The target was an HNH endonuclease signature motif containing protein from Actinomycetes, possibly a single domain of it. Its binding site was a largely helical surface of aromatic and aliphatic side chains, bordered by loops and charged residues.

Target sequence: MEAGYRCAIPVCRNHPAEVDHIDDWATVKEHRFENLIALCPTCHARKGNKPGQIDRKALRGYKANLGRLNMLYGDMERRMLEEFAERRSAGEPVGEIRIPFYLSFMVSNLVKDGYLHIVTESFGAVFSGPTPIGYGLTEAGIALVDAMIAAEPVGGGNEGADIPEFPE

Starting minibinder, 78 residues: MAYTKEERRALKRASRILFREKDDYLQDFIKLAAKFPWDGNQPIFDTEEQAEEYYRQRAELHAIDNAWRAVRDLRLAR

Co-folded model of the target and the binder:
Amino acid sequence: MEAGYRCAIPVCRNHPAEVDHIDDWATVKEHRFENLIALCPTCHARKGNKPGQIDRKALRGYKANLGRLNMLYGDMERRMLEEFAERRSAGEPVGEIRIPFYLSFMVSNLVKDGYLHIVTESFGAVFSGPTPIGYGLTEAGIALVDAMIAAEPVGGGNEGADIPEFPE
Amino acid sequence: MAYTKEERRALKRASRILFREKDDYLQDFIKLAAKFPWDGNQPIFDTEEQAEEYYRQRAELHAIDNAWRAVRDLRLAR
């Protein structure tokens, strides 16, 4: 994490995000980690139970997914999933994401878990940048990204919502 | 056999430390790799020192990434 907190909403991810309560303090009467989420001002203003708003169930889903993905995948893997989610949420084809070949090992868990597959290997042997490798989503990868967007559970188990990093 | 709460916390802390270190190594390595011209999968070096630095940083990034993934695997095994 380069700077500050990002919004927990997958297609937003804006800075600065503020720590917020999922349930109002007056109702829960405690500041537990499971009741805290980072939201940017725009997504914070969208909290509510009306159409077009983000309800408490969805907020819990996004937080749980963020914690799970932070446990399972590295920064490059998570950034790839976020880019695919952004494309899919915008109604665009998911396509492929290309990275230099020497970084391919850093997305290895997404490939091993069956969410990515290689779609393009460049054979342009020229005196220019490193050979790119293109990755696309499998059917399981599309389902994962759709679950991220919909605040539905990703992967197995529901433990381990990641603790936001705060100065202690 | 499940981990205790204290063991899970320790593994989570280790994962965080390795994640931050890996990101630092990654940023340094990307900057270095961008300095060279490339012939497909082969960087072109002007000096032996450049080659030694490139392969050293690449190996260091691989090692820290493998360490992070090993901790991830431990957290999943329970």

The binder's first helix laid F19, L26 and F29 against the target, while a loop placed W38 against target F101, Y102, G129 and P130. Its second helix ran from target F105 to L72 and D113. All structures and outcomes described here were computed, not measured.

The first variant, R20H+L76R, reduced predicted binding relative to the start. Binder position 20 had no stable contact either way. R76 still touched target L72 and added a salt bridge to D113, so the contacts did not explain the loss.

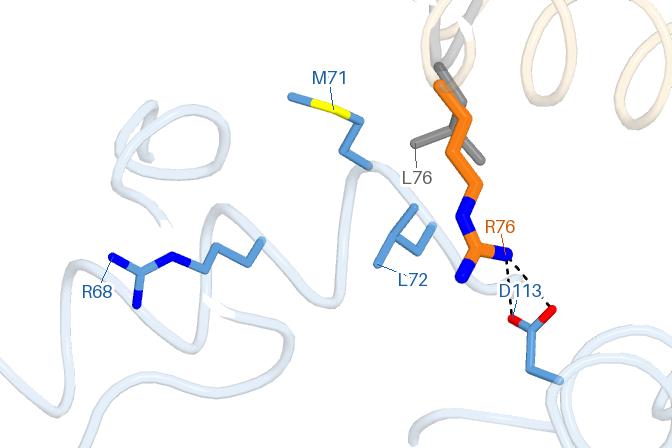
L76R beside target L72 and D113, with the old side chain gray, the new one orange and target residues blue. Each close-up shows one of several predicted models, with close polar atoms joined by dashes; the description keeps to bonds found in a majority of the models.

W38K+G40D+R72K was predicted to destabilize the complex severely, and no reliable pose emerged. The mutations removed the loop's large ring, replaced a glycine whose backbone hydrogen-bonded to target T131, and exchanged the arginine that linked target D113 with the L72 backbone. Any of these could have mattered.

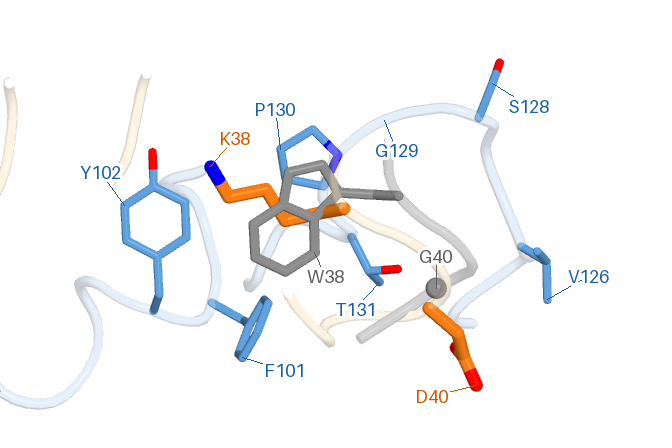
W38K and G40D with target F101, Y102, P130 and T131.

With K12Y+W38H+D65T, the modelled interface deteriorated sharply, leaving the binder's placement uncertain. Histidine offers less nonpolar surface than tryptophan to target F101 and Y102, a plausible cost, but the residues touching target D162 and F105 had changed too.

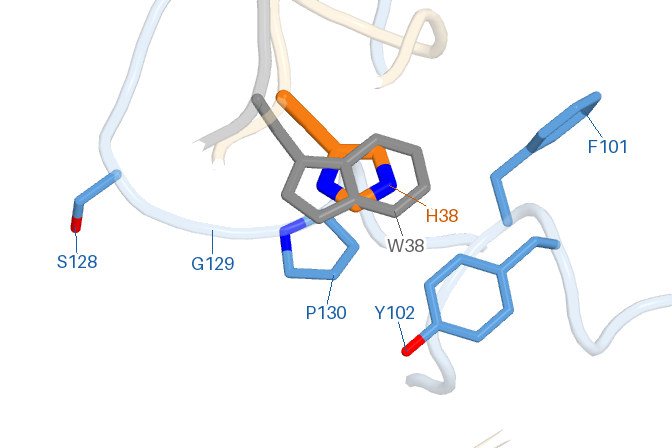
W38H with target F101, Y102, G129 and P130.

Predicted binding was reduced for R16E+R58L+H62F. F62 rested on target F105 as histidine had, and L58 only grazed Y102 and F105. E16 lost a marginal contact with target I163, and its negative charge may have been unwelcome near D162.

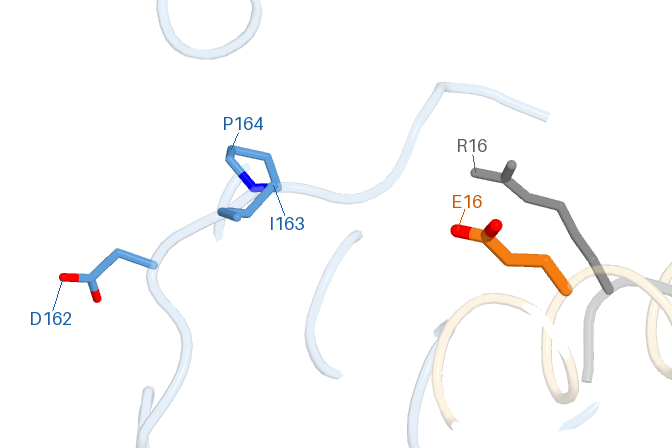
R16E near target D162, I163 and P164.

R20H+N41K+R78Q improved the modelled interface and became the best design so far. K41 gave up asparagine's hydrogen bond to target T131 but lay against both T131 and F101, as lysine's long aliphatic stem allows. Neither H20 nor Q78 held a lasting contact, making K41 the likeliest contributor, though it was not tested alone.

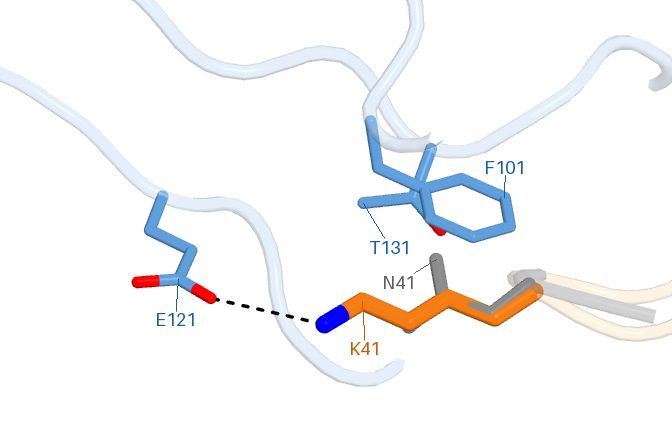
N41K with target F101, E121 and T131.

On that new background, W38Y+R58K+L76R reduced predicted binding. Y38 kept tryptophan's packing partners, but its backbone hydrogen bond moved from target S128 to F127, suggesting a shifted loop pairing. K58 made no stable contact, R76 again paired with target D113, and the first helix lost packing against target D162 and M76.

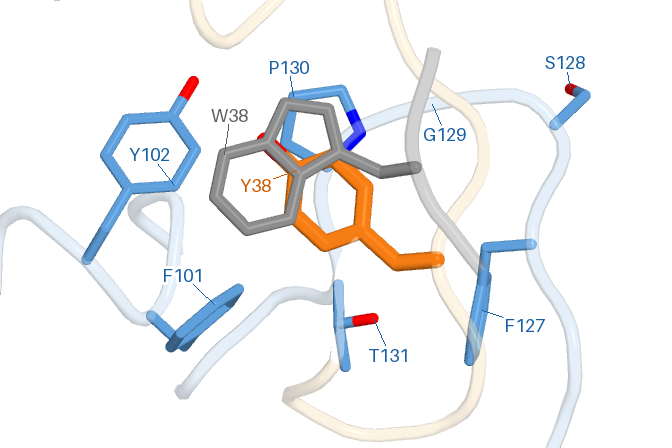
W38Y with target F101, Y102, F127 and S128.

G40V+R72L+R75Y greatly reduced predicted binding and gave no trustworthy pose. Leucine cannot reproduce R72's salt bridge to target D113, and branched valine may have constrained the loop at target T131. The residue lying on target M71 had also changed.

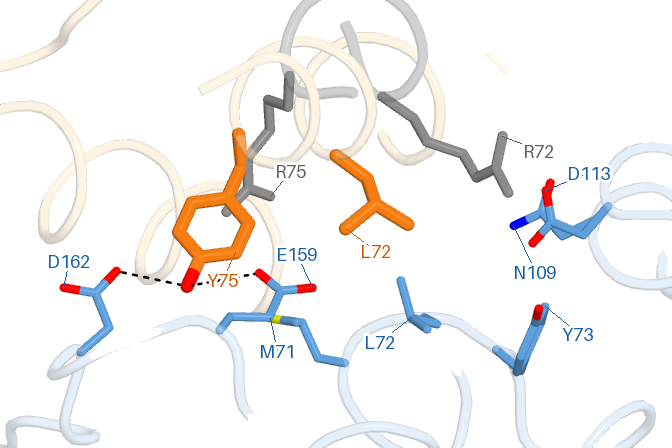
R72L and R75Y with target M71, L72, N109 and D113.

The modelled interface deteriorated badly with K12I+Y54F+L61F, and the binder could not be placed with confidence. Isoleucine removed the charge that had paired with target D162. Phenylalanine may have fitted poorly where L61 had met target F105 and M106, whereas Y54 had only brushed Y102.

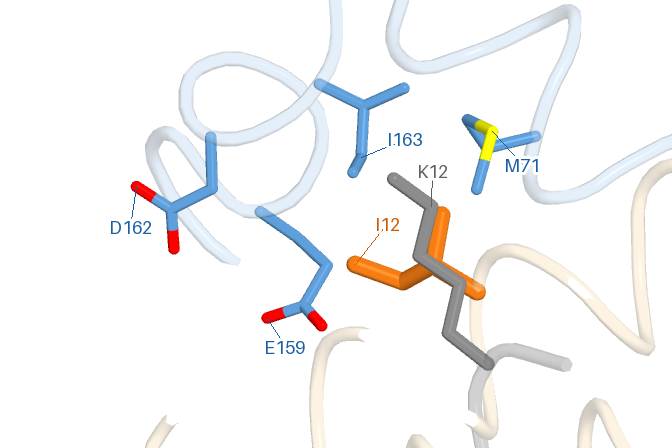
K12I near target M71, E159 and D162.

F19L+R72Y+R75K was predicted to destabilize the complex strongly. The smaller L19 kept target G74 but lost D75 and R78. Y72 replaced the salt bridge to target D113 with a hydrogen bond and no longer bonded to the L72 backbone. Gains such as a hydrogen bond from K75 to the target's M71 backbone apparently did not compensate.

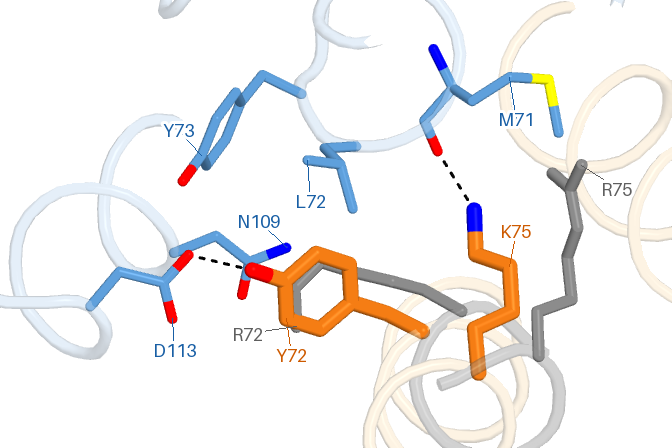
R72Y and R75K with target M71, L72, N109 and D113.

For L26Y+R69L+R72S, predicted binding was much reduced, with no dependable pose. The two arginines had supplied polar bonds to target S108, N109, D113 and nearby backbone, which leucine cannot form and serine would struggle to span. Y26 also added bulk where leucine had met target M76 and M106.

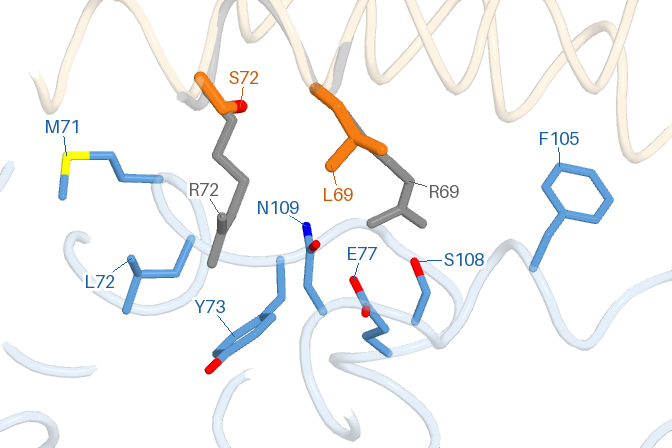
R69L and R72S, overlaid on the earlier design's pose, with target L72, F105, S108 and N109.

H62W+R72F+L76I made the modelled interface deteriorate steeply, and the pose was unresolved. Phenylalanine offers target D113 neither a charge nor a side-chain hydrogen bond, although the larger ring at target F105 and altered branching at target L72 may have shared the blame.

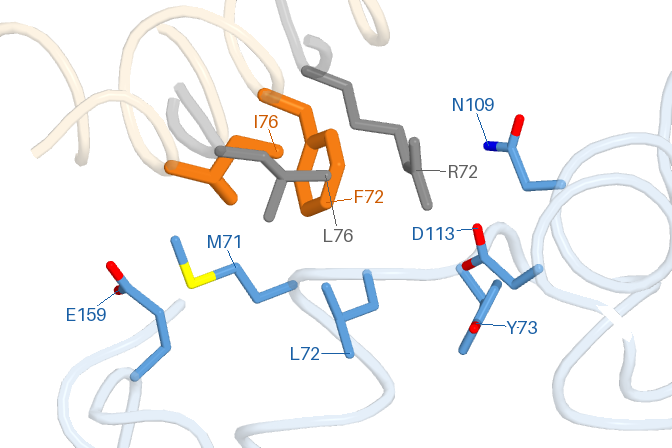
R72F and L76I with target M71, L72 and D113.

Y54Q+R75K reduced predicted binding by a wide margin. Q54 lost a faint contact with target Y102, while K75 stayed on M71 and bonded to its backbone. Binder K12 lost packing on target D162, and target K112 paired with binder D73 but lay near the like-charged R72. These mixed changes did not account well for so large a drop.

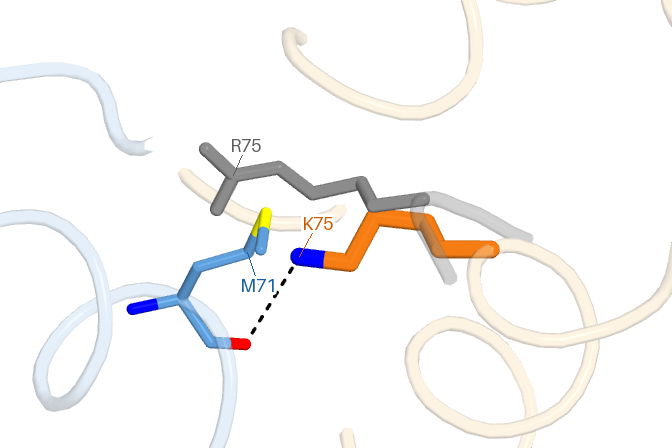
R75K beside target M71.

W38L+H62Y+W68S was predicted to destabilize the complex greatly, and no convincing arrangement was found. Besides altering a partner of target F105, it removed both tryptophans, one from target F101 and Y102, the other from Y73 and G74. Losing that much packing surface was a likely cause.

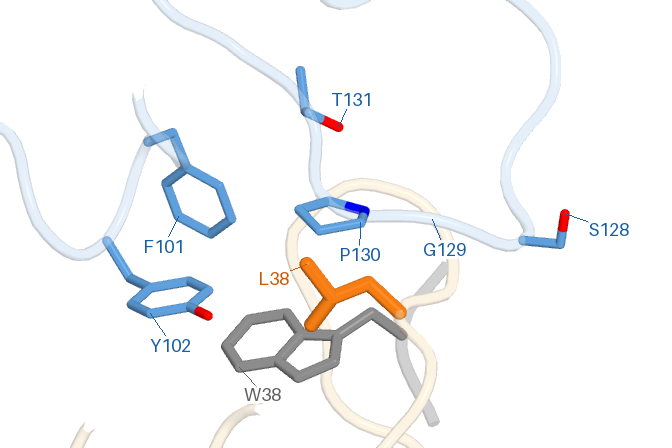
W38L with target F101, Y102 and P130.

W38Y+D65N was predicted to stabilize the complex and was carried forward. Y38 preserved the packing on target F101, Y102, G129 and P130, though not the backbone bond to S128. N65 touched target M106 as well as F105, and a neutral amide probably suited that nonpolar patch better than a carboxylate. Since W38Y had also appeared in a losing variant, tyrosine looked tolerated rather than necessarily beneficial.

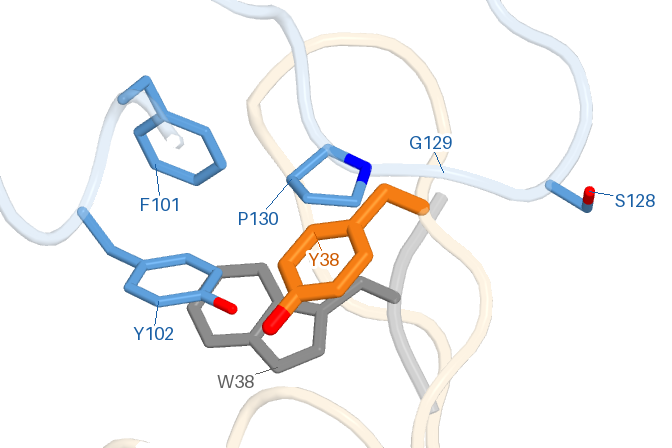
W38Y with target F101, Y102, G129 and P130.

With L61F+R72Q+L76E, predicted binding was heavily reduced and the binding geometry uncertain. Near target D113, a positive charge was removed and a negative one added, plausibly turning attraction into repulsion. L61F again enlarged a residue that had sat against target F105 and M106.

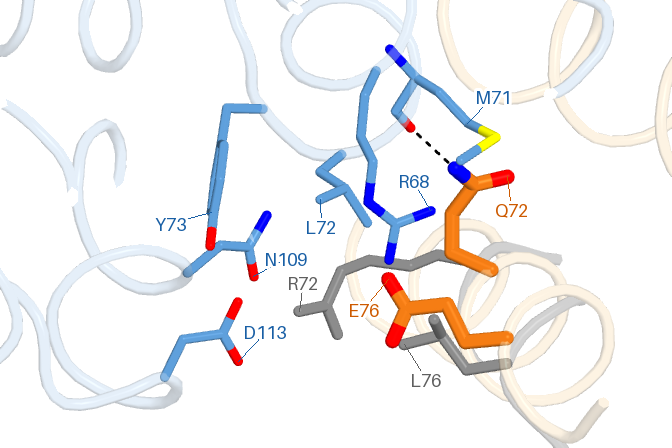
R72Q and L76E with target R68, L72, N109 and D113.

The modelled interface deteriorated markedly with A34I+K41N+R75Q. N41 recovered its hydrogen bond to target T131 but lost the salt bridge that K41 by then made with E121. Q75 scarcely reached target M71, and position 34 remained marginal, so the two lost long, basic side chains were the stronger suspects.

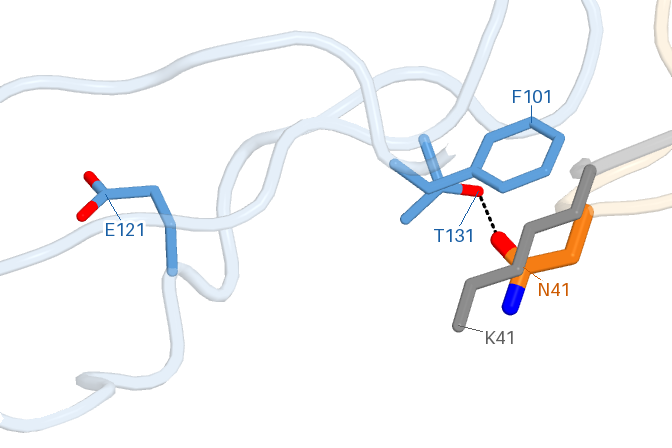
K41N with target F101, E121 and T131.

K22N+Y38M sharply reduced predicted binding. The shorter N22 nearly lost contact with target M106, and binder L61 no longer lay against it. M38 kept target F101 and P130 and gained T131, but lost Y102 and G129 as the loop pairing shifted. A flexible chain seemed a poor substitute for a flat ring here.

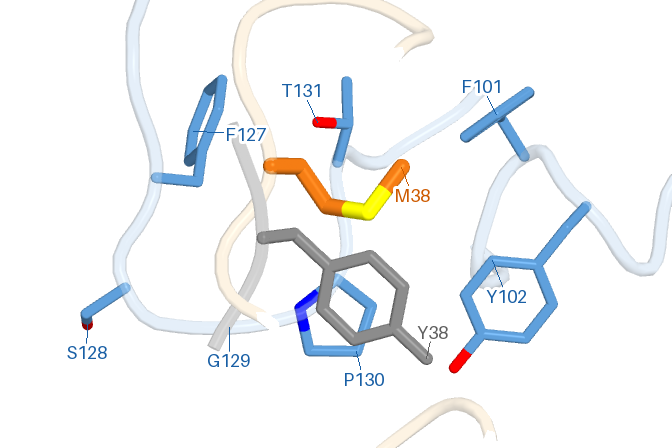
Y38M with target F101, Y102, F127 and P130.

R58K+H62M+R69S improved predicted binding and was kept. K58 now joined M62 against target F105, both offering pliable nonpolar surface to the ring. S69 retained only the hydrogen bond to target N109, but binder N65 took over the bond to the F105 backbone and R72 added one to N109. That redistribution may have made the arginine at position 69 dispensable.

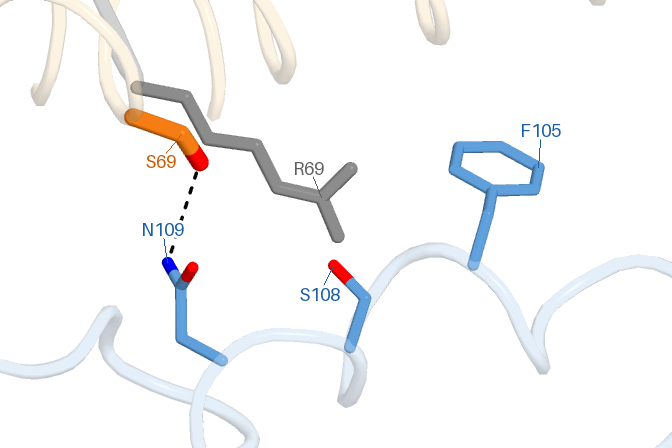
R69S with target F105, S108 and N109.

This was the best design overall, carrying R20H+W38Y+N41K+R58K+H62M+D65N+R69S+R78Q. Its interface was confidently modelled, and predicted binding was greatly improved over the start.

Final sequence: MAYTKEERRALKRASRILFHEKDDYLQDFIKLAAKFPYDGKQPIFDTEEQAEEYYRQKAELMAINNAWSAVRDLRLAQ

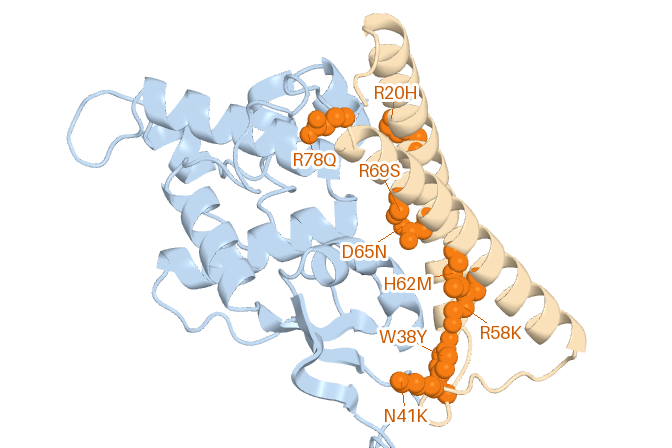
The final complex, with the target pale blue, the binder pale orange and side chains that differ from the start as orange spheres.

Taken together, the predictions favored tyrosine or tryptophan at binder position 38, against target F101, Y102 and P130, supported by G40 bonding to target T131 and K41 reaching E121. They also favored arginine at 72, whose guanidinium can engage target D113 and the L72 backbone together, and arginine at 75 over target M71. Every variant replacing either arginine fared far worse, although no mutation was tested alone.

Between these anchors, target F105 and M106 were best served in the models by L61, M62, the stems of K22 and K58, and a neutral N65, with a small polar residue sufficing at 69. Aromatic F19 and W68 covered the region around target G74, and L76 lay on target L72. The changes to avoid, judging from the combinations tried, were lysine, histidine, leucine or methionine at 38, a side chain at 40, phenylalanine at 61 and a charge at 76, even one that added a salt bridge.